The target is the uncharacterized protein YdbB from Bacillus subtilis.

Target sequence: MSKMQNLLAIANEVKEKHANFSISEVNDHCVRLAVFTGEYDWHHHPDSDELFIVLEGELLIDFKDKETAVLKANDSLLIPKGTVHRTRSYVRTVNLCVEHKQAETVIIEEQPC

Starting minibinder sequence: GRRILVSRRAGERTVRITIPASEDPDAVFRRIAERYPDADLHPPSVRPSARDPDKAIFYLSLSEELIQRLQRDPEFSDYDIFVQQ

The predicted pose of the binder on its target:
Amino acid sequence: MSKMQNLLAIANEVKEKHANFSISEVNDHCVRLAVFTGEYDWHHHPDSDELFIVLEGELLIDFKDKETAVLKANDSLLIPKGTVHRTRSYVRTVNLCVEHKQAETVIIEEQPC
Amino acid sequence: GRRILVSRRAGERTVRITIPASEDPDAVFRRIAERYPDADLHPPSVRPSARDPDKAIFYLSLSEELIQRLQRDPEFSDYDIFVQQ
């Protein structure tokens, strides 16, 4: 029988500056919990979608061709496969990410040509 | 911008590792490989940080187990290890 999880209690035990780890698996997908502040690199996942769900704080998701999405507690956003994006936060943020267990990542470097 | 492709095996995650600019990413990679000799690690790709001249950045593809061990290993506690989302 699966053990009940309190997600914010799990997040409160994080001692690292940054954490991102799997808390559950559902078939070929995983639910990851992240605790962080900072800025991730621009990237995309060519073959898989990614669902962000914010539990605490404020998650900013930048896109190349549209406005930055601002997600607060109880907000969610699906990022379709192939969509170049990056996440950033400037206050302690706890989010879930639901994605394929074998998602590939392509990082986009922000250097002049 | 230029695309950076990180070689990846099934079940691995891309991590960004930030180290002091005074250190050599290849030497850091070798230390990790020596510390975890049963891991079959890919050689790193390296990108110096333009916004932090005191830091250097490289990427690895690592298993979930190794990521957790590395993040908690005191030998590497001075490094930032960011799991890509």

All structures and effects on binding described here are computed predictions, not laboratory measurements.

What happens with binder changes G1F+R13D+R51Y+Q84Y, spread over loops and strand 2?

Result: The candidate scores below the starting design, which remains the parent. D13 replaces repulsion from target R32 with a salt bridge but gives up the bridge to target E99. Y51 and Y84 lie against target D41, and F1 against target I108 to E110. These plausible contacts do not explain the decline.

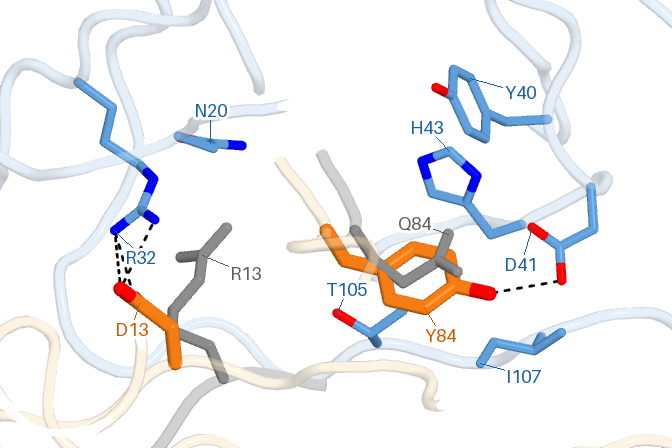
Q84Y and R13D near target N20, R32, D41 and I107, with old side chains gray, new ones orange and target residues blue. In every panel, a dashed line is a polar contact in that particular model; the text goes by what most predictions agree on, which may be fewer bonds.

What does L62I do in the binder's strand 3?

Result: Predicted binding is essentially unchanged, and the parent stays. Neither isomer makes a lasting target contact, which may be why moving the side chain's branch matters little.

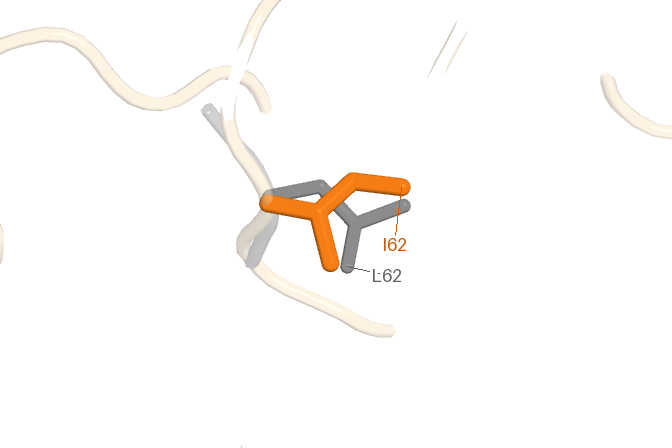
L62I, with no target residue near enough to draw.

How does the binder fare with R13D+Y59N+I81S+V83T, across strands 2 to 4?

Result: It scores far below the parent and is dropped. No reliable bound arrangement emerges, so new contacts cannot be read. In the parent, Y59 touches target D41 and I107, and V83 touches target H18 and N20. Small polar replacements may weaken this packing or the binder's own sheet, but no single change can be blamed.

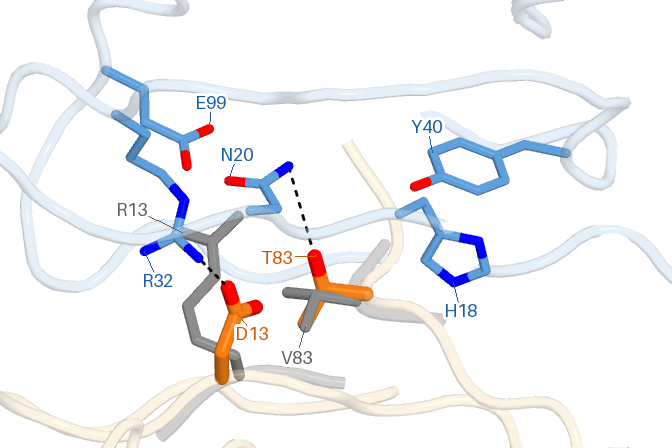
V83T and R13D with target H18, N20, R32, Y40 and E99.

What follows from R13N+V83N, placing asparagines in binder strands 2 and 4?

Result: The candidate is about level with the parent, which is retained. N13 still touches target R32, losing both the repulsion from it and the salt bridge to target E99, effects that may cancel. N83 stays against target N20 and hydrogen-bonds to the backbone of target H18.

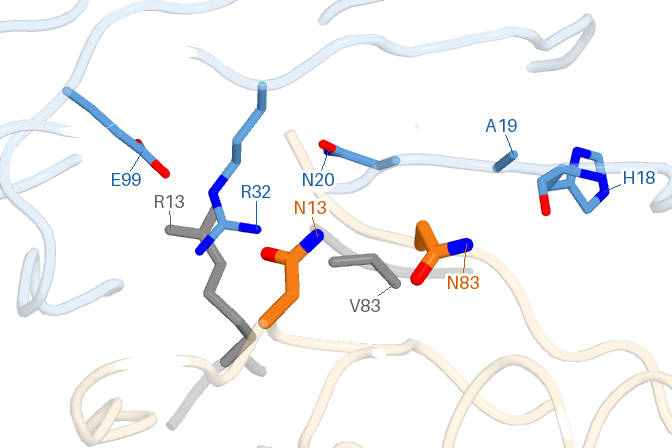
V83N and R13N beside target H18, A19, N20, R32 and E99.

How does R2K, in the binder's first strand, compare?

Result: The modelled interface holds roughly steady, and the parent stands. R2 pairs with target E109 through both backbone and charge, whereas K2 forms a salt bridge with target E110. Binder R3 takes over at target E109, suggesting that the strand slips into a comparable register.

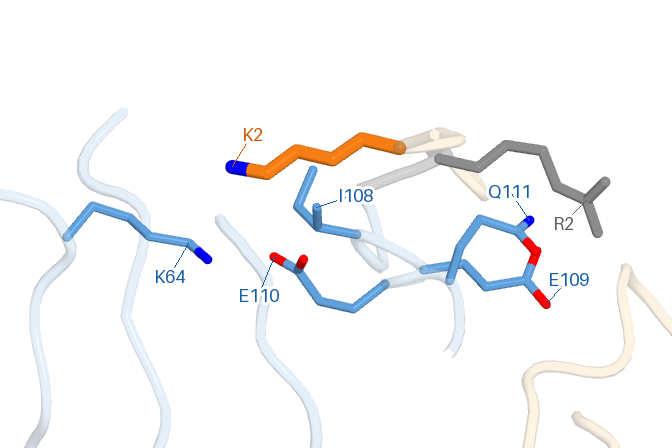
R2K with target K64 and I108 to Q111.

What is the effect of R13Q+T14P in binder strand 2?

Result: Predicted binding hardly moves, so neither change is kept. Neutral Q13 hydrogen-bonds to target R32 but forfeits the salt bridge to target E99. P14, like threonine, only grazes target T105.

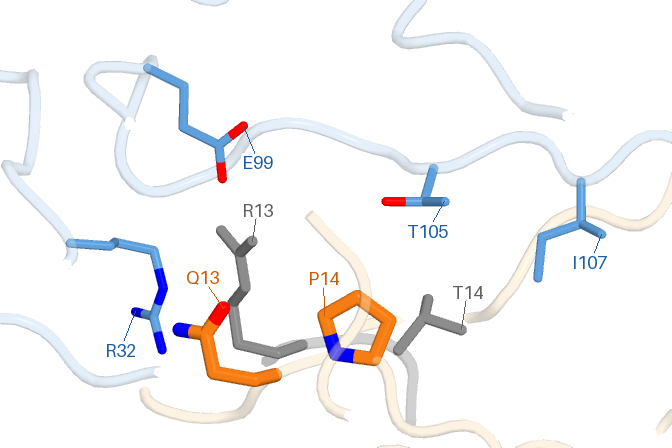
R13Q and T14P near target R32, E99, T105 and I107.

What about R47H+Y59W+Q84H+Q85H, in a binder loop, strand 3 and the tail?

Result: The modelled interface deteriorates, and the candidate is discarded. H47 still touches target E109, and both tail histidines lie against target Y40 and H43. However, W59 lacks tyrosine's hydrogen bond to target D41, and binder R2 loses target E109. The R2 loss also occurs in neutral candidates, so it is unlikely to be the whole cause.

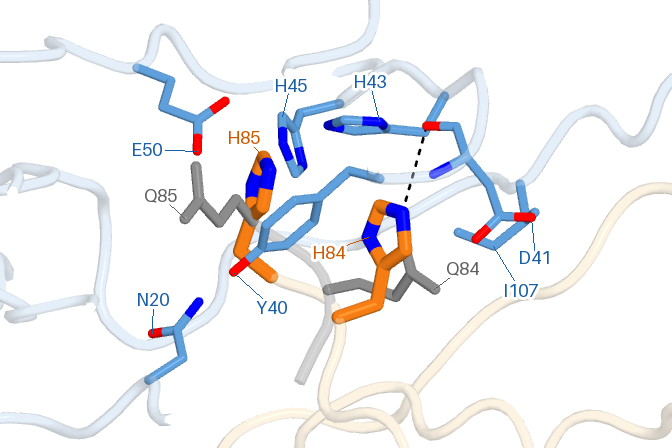
Q85H and Q84H among target Y40, D41, H43, E50 and I107.

How does the binder respond to the loop change R51N?

Result: It scores about the same, leaving the parent in place. R51 sits near the like charge of target R86, while N51 has no persistent partner. Removing that repulsion brings no evident benefit.

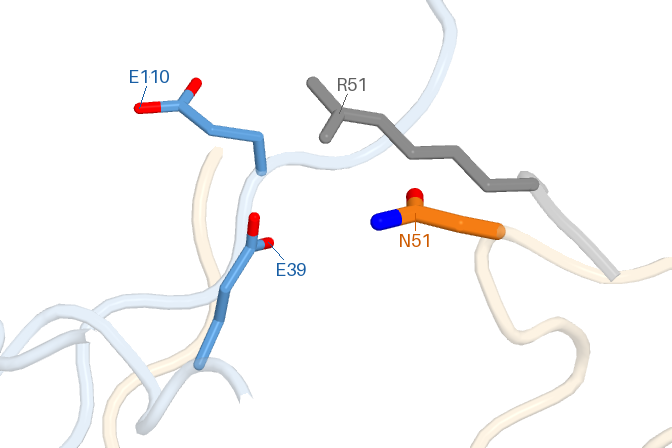
R51N with target E39 and E110.

What comes of R3E+S7R, in binder strand 1 and the following loop?

Result: The candidate scores slightly above the parent and replaces it. E3 rests on target V106 and I108 as arginine did, and R7 finds no regular partner. Binder R72 gains packing against target E16, but the contacts offer no clear reason for the small gain.

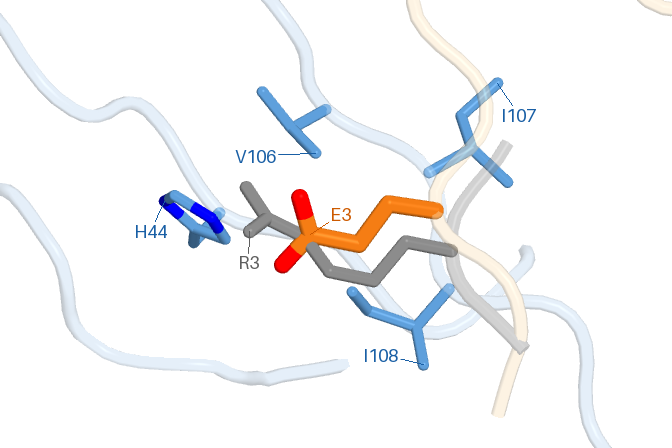
R3E beside target H44, V106, I107 and I108.

What does F82M do in binder strand 4?

Result: The modelled interface is about as good as before, and the parent keeps F82. Methionine covers target H18 and Y40 as phenylalanine does, suggesting that a flexible hydrophobic chain can stand in for the ring.

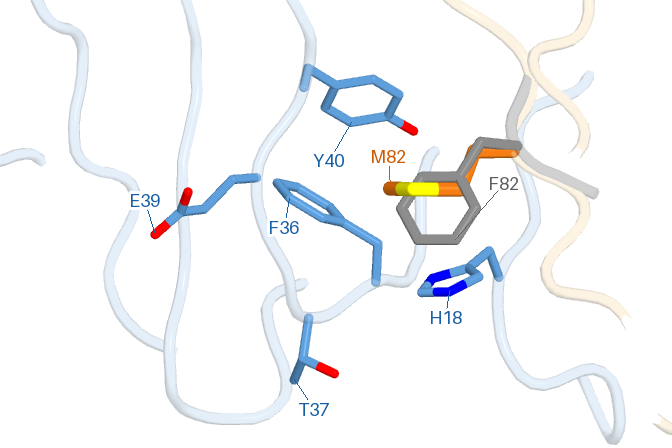
F82M near target H18, F36 and Y40.

How does T14L, in binder strand 2, turn out?

Result: This change is predicted to improve binding and joins the parent. T14 only brushes target T105 and I107, and L14 only brushes T105. The gains lie nearby: binder V6 pairs its backbone with target T105 and meets target I107, while binder R7 forms a salt bridge with target E104. Leucine may therefore act indirectly, helping to extend the strand pairing, although binder Q84 loses target D41 and I107.

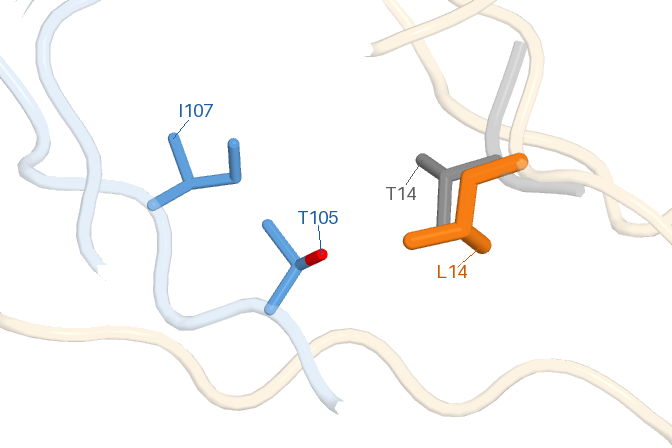
T14L with target T105 and I107.

What happens with E3M+R8F+R51K+Q85Y, in the binder's first strand, loops and tail?

Result: The modelled interface deteriorates sharply, so the parent stays. M3 keeps the same neighbors, K51 trades a salt bridge with target E110 for one with E39, and Y85 reaches target A34, N95 and C97. F8 loses arginine's hydrogen bonds to the target backbone at K101 and A103, and strand 1 sheds contacts with target E109. These losses may outweigh the added aromatic packing, though no change is isolated.

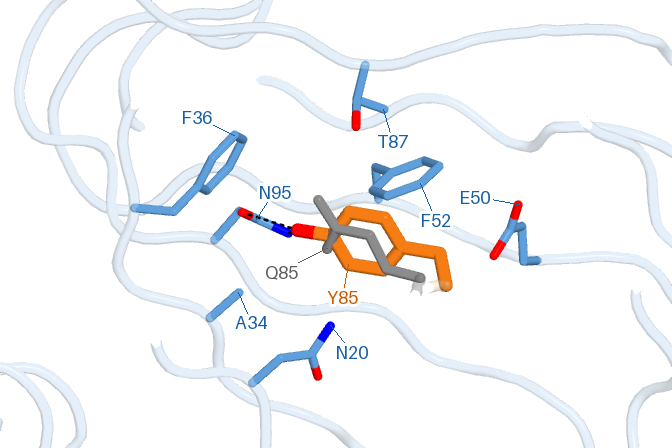
Q85Y among target A34, F52, T87 and N95.

Where does E64D+F82H, in binder helix 2 and strand 4, leave the design?

Result: It scores far below the parent and is set aside. D64 preserves the salt bridge to target R32 and adds contacts with target F21 and S22. H82 hydrogen-bonds to target H18 and Y40 but no longer touches G38. Since methionine is tolerated here, a polar ring may suit this patch poorly, although E64D could also contribute.

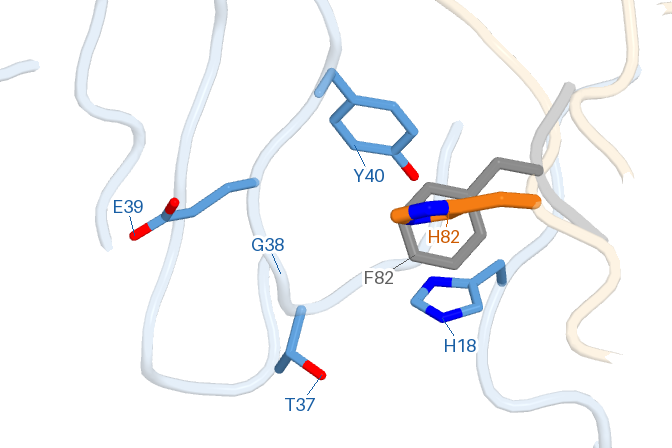
F82H near target H18, G38 and Y40.

What is the effect of L5V+R13E in binder strands 1 and 2?

Result: The pair is predicted to impair binding and is not adopted. V5 still meets target E104, and E13 forms a salt bridge with target R32 in place of arginine's bridge to E99. Binder E64 loses its own bridge to R32, so the new attraction may merely replace an old one.

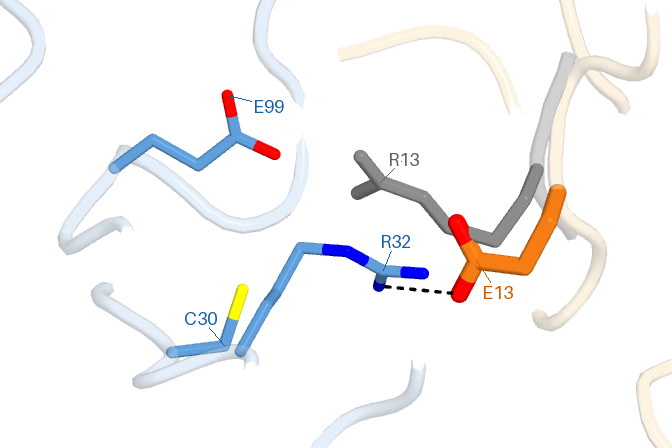
R13E with target C30, R32 and E99.

How does R8K+A10P+R13E+A50P, in binder loops and strand 2, compare?

Result: The modelled interface improves slightly, making this candidate the parent. E13 bridges to target R32, though it sits near the like charge of target E99. This time binder E64 keeps its bridge and gains contacts with target F21 and S22. K8 retains the hydrogen bond to the backbone of target K101 but not A103. The prolines make little or no contact and may stiffen their loops. Credit belongs to the set as a whole.

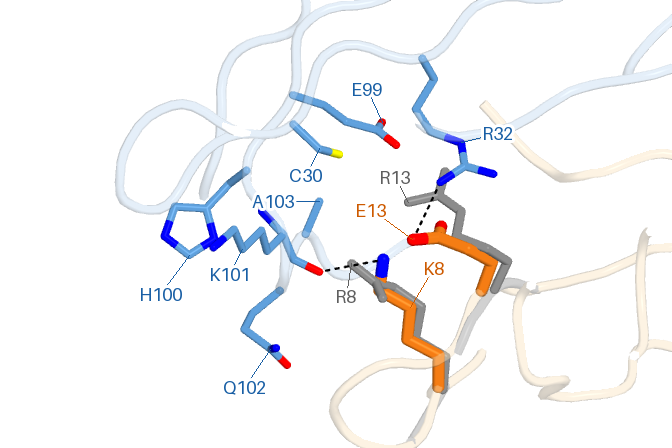
R8K and R13E near target R32, E99, K101, Q102 and A103.

What follows from L5V+S77A, in binder strand 1 and a loop?

Result: The candidate scores below the parent and is dropped. V5 loses leucine's packing against target E104 and only skims T105 and V106, while binder position 77 has no stable contact either way. Both candidates carrying L5V decline, which hints that the longer leucine fits better, but the change is never tried alone.

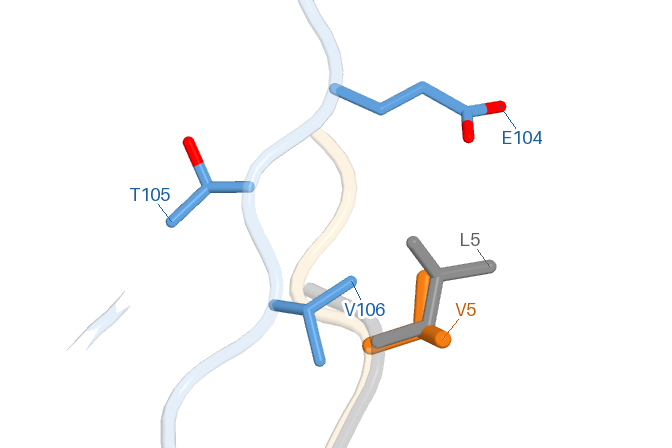
L5V beside target E104, T105 and V106.

The best design carries R3E+S7R+R8K+A10P+R13E+T14L+A50P. It scores far above the start, and its interface is predicted with moderate confidence.

Final sequence: GREILVRKRPGEELVRITIPASEDPDAVFRRIAERYPDADLHPPSVRPSPRDPDKAIFYLSLSEELIQRLQRDPEFSDYDIFVQQ

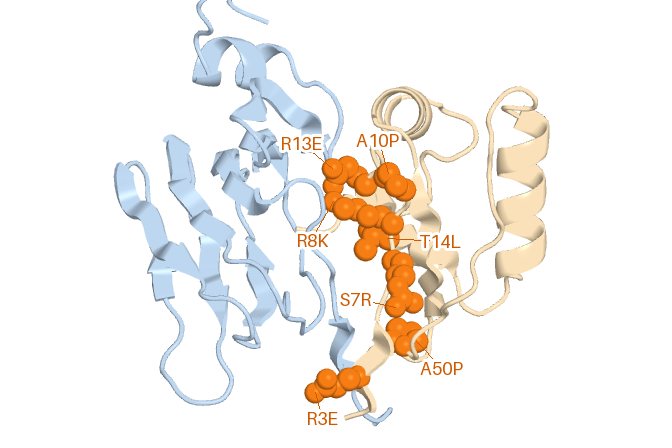
The whole final complex, with the target pale blue, the binder pale orange and side chains that differ from the start as orange spheres.

The predictions favor a binder whose positions 2, 4 and 6 pair backbone to backbone with target E109, I107 and T105. Arginine or lysine suits position 2, beside the target's glutamates. Leucine at binder position 14 is the only individually demonstrated gain in the models, and leucine also seems preferable at 5. Position 8 appears to want a long basic side chain that can hydrogen-bond to the target backbone.

Elsewhere, the favored design sets binder E13 and E64 against target R32, although position 13 also tolerates neutral amides. Binder R16 and Y59 engage target D41, and binder R72 pairs with target E16. A hydrophobic residue at binder position 82 covers target H18 and Y40, while the tail glutamines hydrogen-bond to target H43.

The warnings are less certain because they come from combined changes: avoid histidine at 82, aromatic rings at 8, 84 or 85, and several small polar replacements at once in strands 3 and 4. Extra contacts alone do not ensure better predicted binding.